Nanobody substitutions against a Streptomyces VOC domain protein

The target is a VOC domain-containing protein from Streptomyces.

Target sequence: MPHLDFYAHVATRGDVLGVGIGAQPADWEAALGTDFLDVEDRGLLRRDYGLVELSFQEDDGAWPCFGVSVQVHRLRQGTESSVPAALRGVYGAFKARPGFEGLATAIAERGCSVEAETDGNGTAGDMHRYRVPESGVTIFVCADEEDAQGQSGEIWRLSVPPTWWREAG

Starting nanobody, numbered sequentially along the chain: QVQLQESGGGLVQPGGSLRLSCAASGSIIYGLAVGWYRQAPGKQRELVAAITPYGDTYYADSVKGRFTISRDNAKNTVYLQMNSLKPEDTAVYYCTASRGTGKVLYWGQGTQVTVSS

Here is the predicted structure of the unmutated complex.
């Protein structure tokens, strides 16, 4: 399942090419390059590399990363335009509609587990949520079989949360 | 300058529901993570649920599947829906606002939740 190796790495390690939560914008540029769009508002910076979207917040003159989002659904609009060259160089080809069942297998092969997550209101809408307890990563999976945007079982997004949530625990 | 006002606490029977609200003054909740902590008598304060500025959520294992955090940016308010309440959920619940990296900037005064038969 080589086309899932990137997602399995993120889901089990919580980083992208060795860069993750707490890293500065310059560290991310060193890993992913400069082909991004930035939006800054009131000390909050969102950096968009297409497949990978990063959140930074100003704190005492630094800009530590507090969130990493892998926007898998964007691949449906073009894998070459959505995937940073650095990731294609390491992981090879990316598929437009990767499946969750294969990803869950790849996570298990790496010694991590996947738990279904329900909130108090249930999984309302088009998404099922899963968590990898070892990393804190959440995986969003399409649930709506009638939605032309995605089919049941397709990966929608991965989210790497701030590490302090795990440490507060 | 930021004030967080919790509401919605009270007395409820086991299996019941409550919805806590955390309203912030101004538009300061924009750009901040919001957490709900609780502290039972004689116990350490614990993080129960949190939501980032971009809508990613965290739940403690003890409440997963029963509690839901949500955010209404137009009202500058965060909610904690608490279902299937147990006596072990009895605590003072505190709303917090923090940087995305975890630095807590503001604490609410707390609202009591009591679950008893």
């Amino acid at each position: 399942m080589p086309h899932l190796d990137f997602y399995a790495h993120v889901a089990t390690r919580g980083d992208v090419l060795g860069v993750g939560i707490g890293a500065q914008p310059a560290d991310w540029e060193a890993a992913l390059g400069t082909d991004f769009l930035d939006v800054e508002d009131r000390g909050l910076l969102r950096r968009d590399y297409g497949l990978v979207e990063l959140s930074f917040q100003e704190d005492d003159g630094a800009w530590p990363c507090f969130g990493v989002s892998v926007q898998v659904h964007r691949l449906r609009q073009g894998t070459e335009s959505s995937v940073p060259a650095a990731l294609r160089g390491v992981y090879g080809a990316f598929k437009a509609r990767p499946g969750f069942e294969g990803l869950a297998t790849a996570i298990a092969e790496r010694g991590c587990s996947v738990e279904a997550e329900t909130d108090g209101n249930g999984t309302a809408g088009d998404m099922h949520r899963y968590r990898v307890p070892e990393s804190g990563v959440t995986i969003f999976v399409c649930a709506d079989e009638e939605d032309a945007q995605g089919q049941s079982g397709e990966i929608w997004r991965l989210s790497v949360p701030p590490t302090w949530w795990r440490e507060a625990g | 300058q930021v004030q967080l006002q919790e509401s919605g606490g009270g007395l409820v029977q086991p299996g019941g529901s409550l919805r806590l609200s955390c309203a912030a003054s101004g538009s300061i909740i924009y750009g901040l993570a919001v957490g709900w902590y609780r502290q039972a008598p004689g116990k350490q304060r614990e993080l129960v649920a949190a939501i980032t500025p971009y809508g990613d959520t965290y739940y403690a294992d003890s409440v997963k599947g029963r509690f839901t955090i949500s955010r209404d940016n137009a009202k500058n308010t965060v909610y904690l829906q608490m279902n299937s309440l147990k006596p072990e959920d009895t605590a003072v619940y505190y709303c917090t606002a923090s940087r995305g990296t975890g630095k807590v900037l503001y604490w609410g005064q707390g609202t009591q939740v009591t679950v008893s038969s």

All structures, and the effects of all sequence changes, are computed rather than measured.

The first mutant combines Ser98 to Arg, Lys103 to Arg and Val104 to Ile in CDR3, and the modelled interaction gets stronger. Arg98 lies against target Trp164, which the serine only grazed, and binder Ala33 and Ala50 also meet that ring. Position 103 gives up its salt bridges to target Asp59 and Asp60, while position 104 stays off the interface. Better burial of the tryptophan may explain the gain. This mutant becomes the current lead.

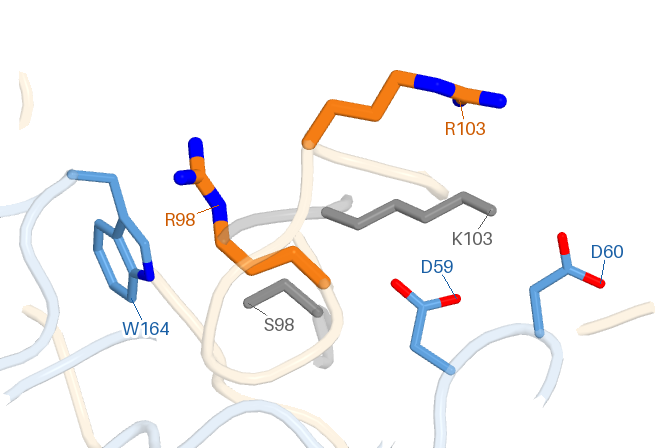
Lys103 to Arg and Ser98 to Arg near target Asp59, Asp60 and Trp164, with old side chains gray, new ones orange and target residues blue. In every panel, a dashed line is a polar contact in that particular model; a bond that most other predictions lack is treated as absent in the text.

Gly31 to Asn in CDR1, with Gly100 to Ala in CDR3, is favored by the calculation. Both positions keep their backbone hydrogen bonds, 31 to target Gln57 and 100 to Gln57 and Trp164. Asn31 adds a hydrogen bond to the backbone of target Arg42 and touches Leu44, while the Ala100 methyl reaches target Phe66. Binder Arg103 also pairs with target Asp59. The new side chains probably fill space the glycines left empty, and both are carried forward.

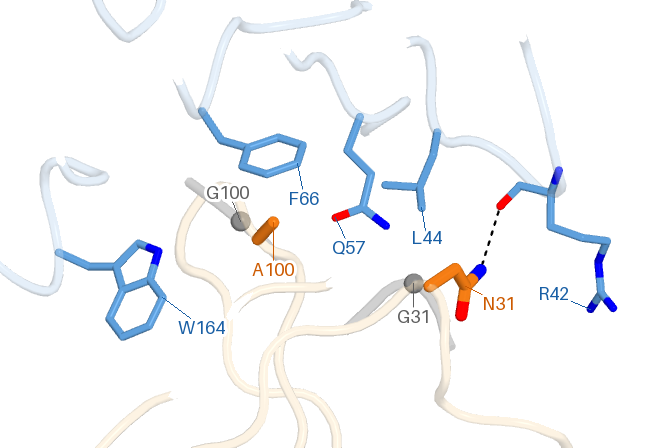
Gly100 to Ala and Gly31 to Asn with target Arg42, Leu44, Gln57, Phe66 and Trp164.

With Thr101 to Val alone in CDR3, the modelled interaction weakens. Valine has nearly the same shape and contacts target Pro64 and Phe66, but it lacks the hydroxyl that hydrogen-bonded to target Asp59. The bridge from binder Arg103 to that aspartate also disappears. The polar link seems worth more here than extra nonpolar contact.

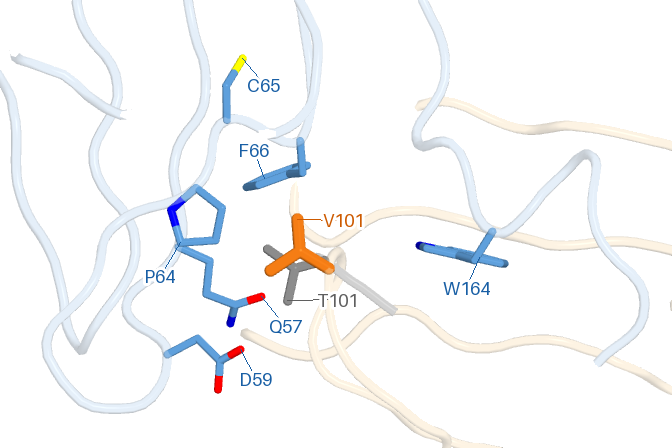
Thr101 to Val among target Gln57, Asp59, Pro64, Phe66 and Trp164.

Ile28 to Tyr in CDR1, Pro53 to Asp in CDR2 and Thr101 to Met are together strongly disfavored. Tyr28 finds no lasting partner, and Asp53 puts a charge against nonpolar target Leu44 and Phe66. Met101 spreads over target Ile21, Pro64, Cys65, Phe66 and Pro162, but again the links from binder 101 and 103 to target Asp59 are lost. Either that loss or the poorly solvated carboxylate could be costly.

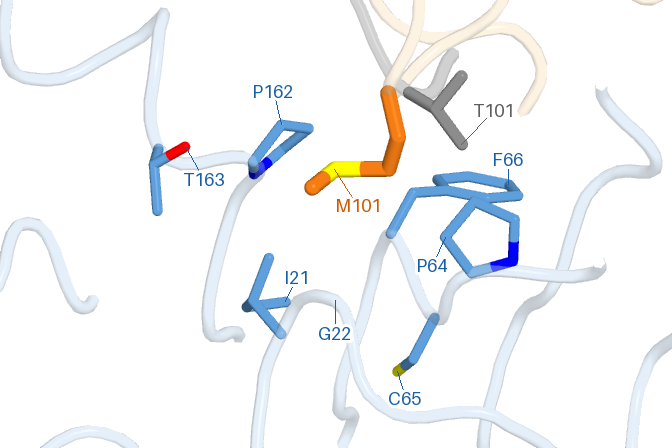
Thr101 to Met with target Ile21, Pro64, Cys65, Phe66 and Pro162.

The next mutant carries Tyr30 to Val and Ala33 to Arg in CDR1, plus Gly102 to Leu in CDR3, and the modelled interaction is much weaker. No reliable binding arrangement emerges, so the new contacts cannot be read. In the current lead, Tyr30 rests on target Arg42, Ala33 sits against target Trp164, and Gly102 skims the same ring. Crowding around the tryptophan is one possible cause.

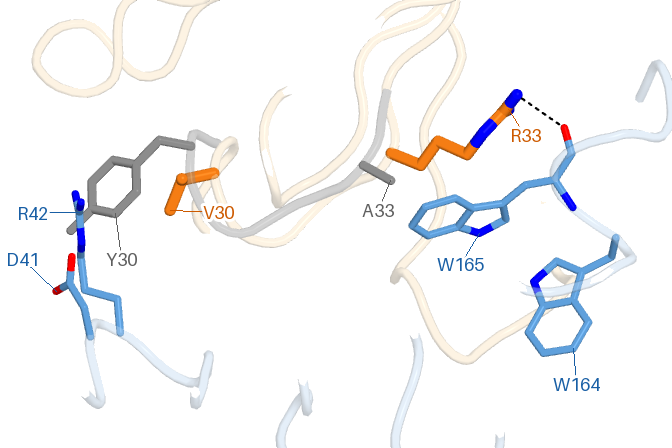
Tyr30 to Val and Ala33 to Arg with target Asp41, Arg42, Trp164 and Trp165.

The calculation also strongly disfavors Ser27 to Trp, Tyr54 to Met and Arg99 to Phe, one substitution in each CDR. Position 27 stays clear of the target. Tyr54 covered target Leu44, Arg46, Ser55 and Phe66, of which methionine retains only Phe66. Phe99 lies on target Gln57 and Asp59 but cannot replace the arginine's salt bridge to Asp59 or its hydrogen bond to the Glu58 backbone. Both losses probably contribute.

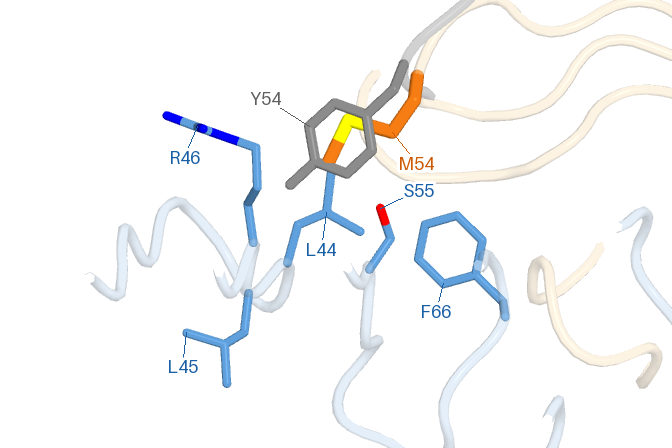
Tyr54 to Met beside target Leu44, Arg46, Ser55 and Phe66.

Gly102 to Ile, on its own, makes the modelled interaction far weaker. The glycine only brushed target Trp164, the isoleucine makes no persistent contact, and binder Arg103 loses target Asp59. These changes seem too small for the effect. CDR3 may need the backbone freedom of glycine here, which would also fit the earlier mutant containing Leu102.

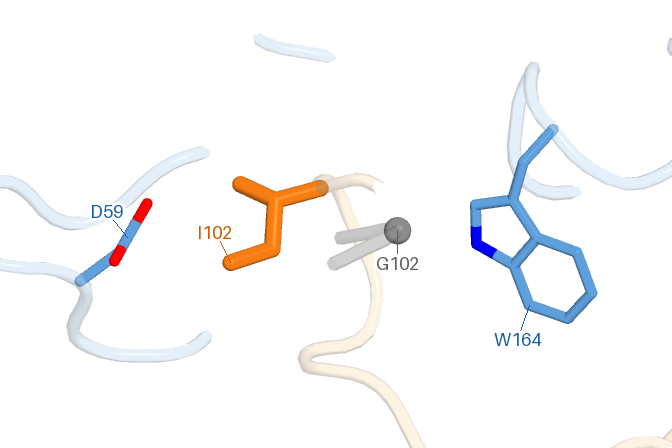
Gly102 to Ile near target Asp59 and Trp164.

Combining Tyr30 to Lys, Ala100 to His and Gly102 to Leu is heavily disfavored, and the complex has no dependable predicted geometry. Lysine would bring a positive charge near target Arg42, and histidine may be too large where Ala100 meets target Phe66. Given the isoleucine result, however, replacing Gly102 could be enough by itself.

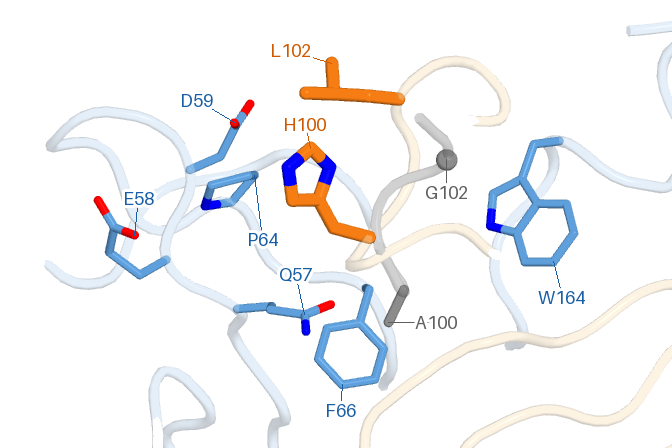
Ala100 to His and Gly102 to Leu with target Gln57, Asp59, Pro64, Phe66 and Trp164.

Tyr30 to His, Tyr58 to Asp in CDR2 and the reversion Arg98 to Ser give a weaker modelled interaction. His30 hardly reaches target Arg42. Asp58 stays on target Trp165 but leaves Pro161 and Pro162. It forms a salt bridge with target Arg131 as framework Asp61 loses its own, so one ion pair merely replaces another. Target Trp164 also loses cover from binder 98 and Ala33.

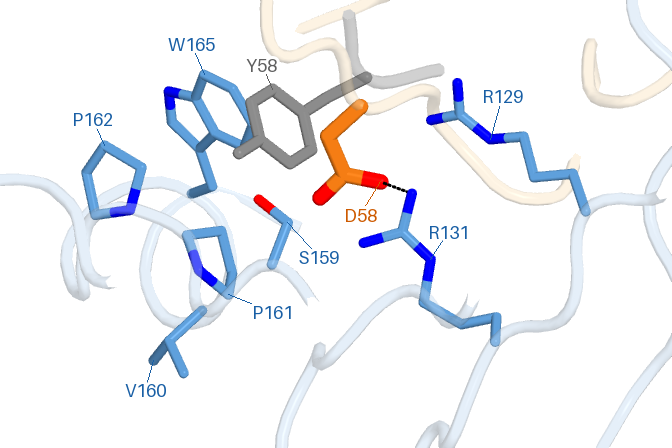
Tyr58 to Asp with target Arg131, Pro161, Pro162 and Trp165.

The pair Thr57 to Ala in CDR2 and Arg99 to Tyr is disfavored. Thr57 hydrogen-bonded to target Arg129 through both backbone and side chain, whereas alanine is left at the edge of contact. Tyr99, like phenylalanine before it, touches target Gln57 and Asp59 without the arginine's charge pairing. Both sites give up polar interactions, and their shares cannot be separated.

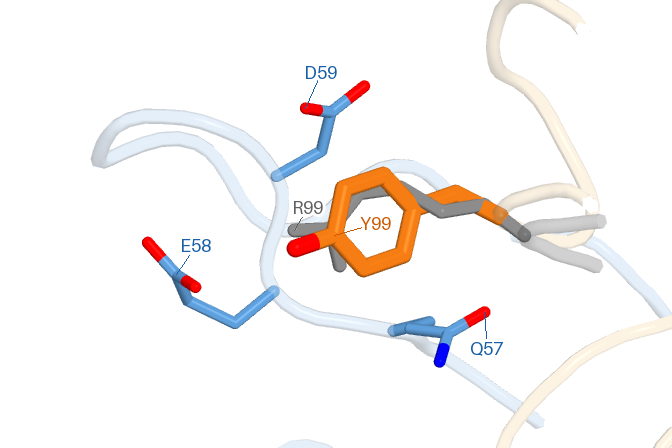
Arg99 to Tyr beside target Gln57, Glu58 and Asp59.

The modelled interaction falls sharply with Tyr54 to Phe, Arg99 to Asn and Ala100 to Val. Phe54 keeps the tyrosine's partners, and Val100 keeps its backbone hydrogen bonds and contact with target Phe66. The short, neutral Asn99 scarcely reaches target Gln57 and Asp59, which is the clearest local loss. Binder Tyr58 also leaves target Pro161 and Pro162.

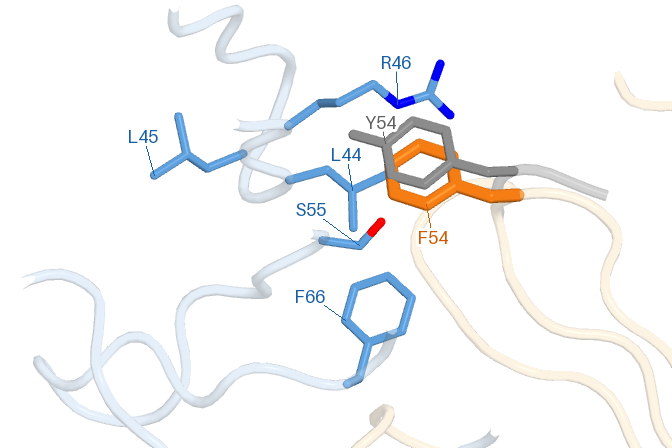
Tyr54 to Phe with target Leu44, Arg46, Ser55 and Phe66.

Pro53 to Ala, a single substitution, weakens the modelled interaction. Proline touched both target Leu44 and Phe66, while alanine reaches only Leu44. The ring probably fills this nonpolar patch better and may also steady CDR2.

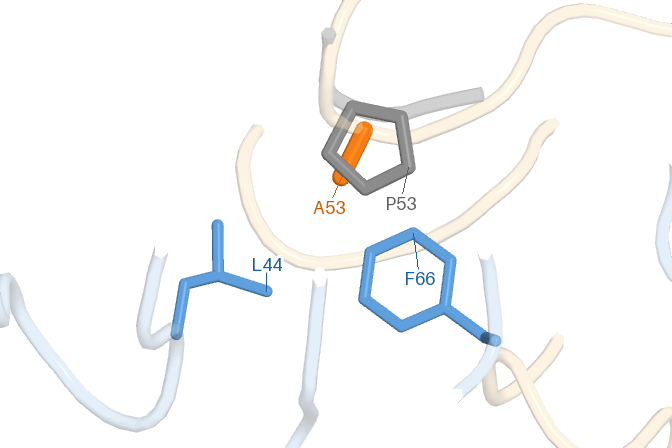
Pro53 to Ala against target Leu44 and Phe66.

Tyr30 to His and Tyr58 to Asp return, now with Ala100 to Val, and the calculation disfavors the combination. His30 hydrogen-bonds to target Arg42, Asp58 to target Trp165, and Val100 gains contact with target Pro162 and Trp164. Yet Asp58 again takes over target Arg131 from binder Asp61, binder Pro53 leaves target Phe66, and Arg103 loses target Asp59. The new contacts appear to come at the expense of existing ones.

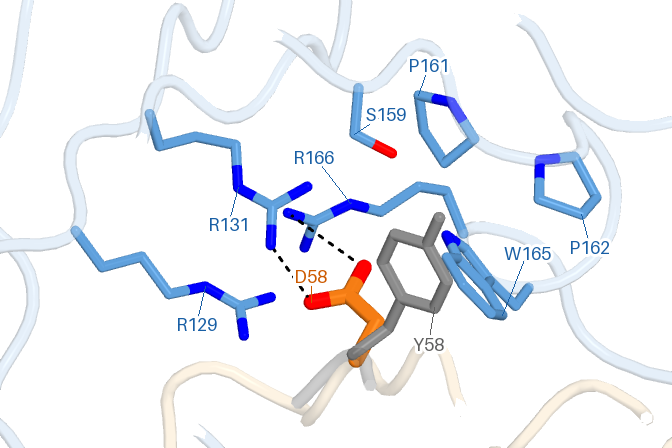
Tyr58 to Asp with target Arg131, Pro161, Pro162 and Trp165.

A much weaker modelled interaction follows Tyr30 to Gly, Pro53 to Ile and Tyr54 to Phe. Gly30 loses target Arg42. Ile53 still meets target Leu44 and Phe66, but Phe54 now keeps only Ser55 and Phe66, and the backbone hydrogen bond from binder Thr57 to target Arg129 goes. This suggests that CDR2 sits less well, though no one substitution can be blamed.

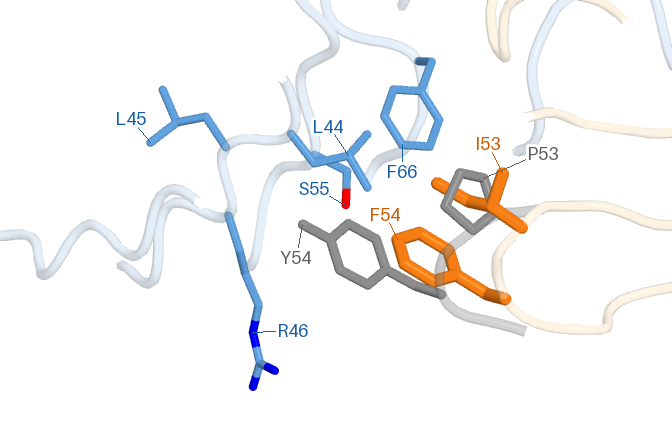
Tyr54 to Phe and Pro53 to Ile with target Leu44, Arg46, Ser55 and Phe66.

Arg99 to Lys alone strengthens the modelled interaction. Lysine keeps the hydrogen bond to the target Glu58 backbone, lies along Gln57 and Asp59, and moves the salt bridge from Asp59 to Glu58. Unlike the neutral replacements, it preserves a positive charge beside this acidic loop, and it may leave Asp59 freer for binder Thr101 and Arg103. Lys99 joins the current lead.

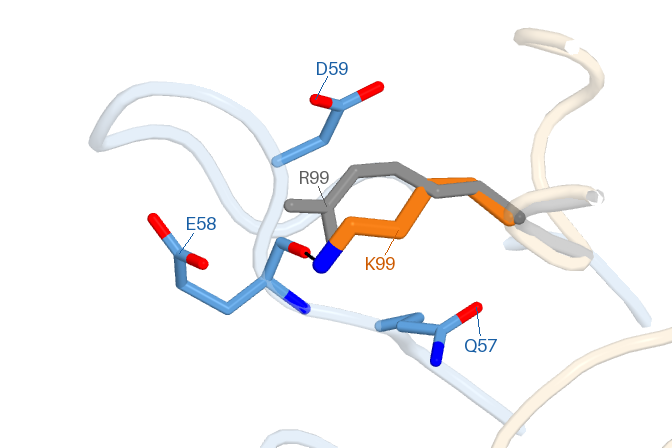
Arg99 to Lys beside target Gln57, Glu58 and Asp59.

Tyr30 to Ser and Val34 to Ala in CDR1, with Tyr59 to Gly in CDR2, are favored by the calculation. Ser30 keeps a hydrogen bond to target Arg42 but drops the tyrosine's packing there and its bond to target Asp41. Neither Ala34 nor Gly59 holds a target contact, and Tyr59 had only grazed target Trp165. Binder Asn31 now rests on target Arg42, and Thr52 on target Pro162 and Trp165, while Tyr58 leaves target Pro161 and Pro162. The loops may have resettled, but the contacts do not clearly explain the gain. All three substitutions are kept.

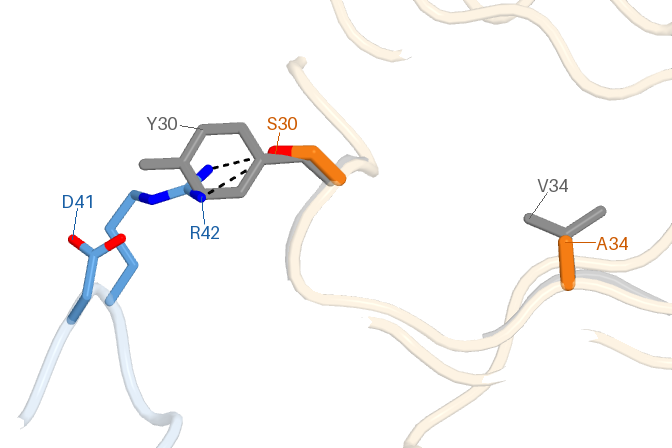
Tyr30 to Ser and Val34 to Ala, with target Asp41 and Arg42.

This last mutant is the best overall, with a confidently predicted interface and a far stronger modelled interaction than the starting nanobody.

Final sequence: QVQLQESGGGLVQPGGSLRLSCAASGSIISNLAAGWYRQAPGKQRELVAAITPYGDTYGADSVKGRFTISRDNAKNTVYLQMNSLKPEDTAVYYCTARKATGRILYWGQGTQVTVSS

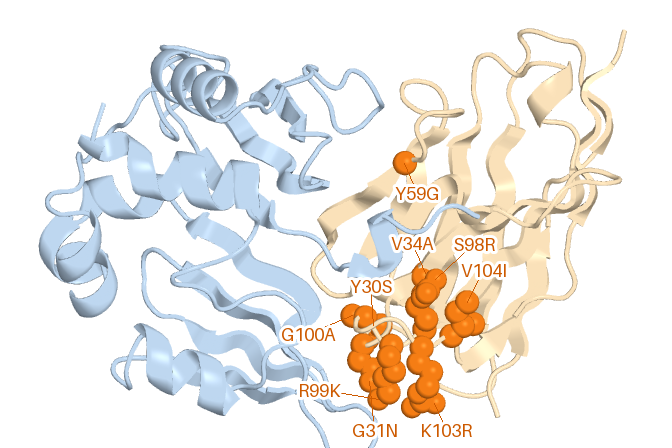
The final complex, with the target pale blue, the binder pale orange and side chains that differ from the start as orange spheres.

The predictions favor a binder that covers two nonpolar areas. Target Trp164 and Trp165 are enclosed by binder Ala33, Leu47, Ala50, Thr52, Tyr58 and Arg98. Target Leu44 and Phe66 suit proline at 53 and tyrosine at 54, with asparagine at 31 and alanine at 100 alongside, each also making backbone hydrogen bonds.

Around these areas, the calculation prefers matched polar groups. The target's Glu58 and Asp59 loop is served by lysine at 99, a threonine hydroxyl at 101 and arginine at 103. Binder Thr57 hydrogen-bonds to target Arg129, and a small serine at 30 suffices for target Arg42. Binder Asp56, Asp61 and Lys64 pair with target Arg157, Arg131 and Glu117, respectively, though they are never varied.

The clearest changes to avoid, each disfavored alone, are a bulky residue in place of Gly102, loss of the hydroxyl at 101 and trimming Pro53. Neutral residues at 99, replacements for Tyr54 and an aspartate at 58 are also disfavored, but are seen only in combination with other substitutions.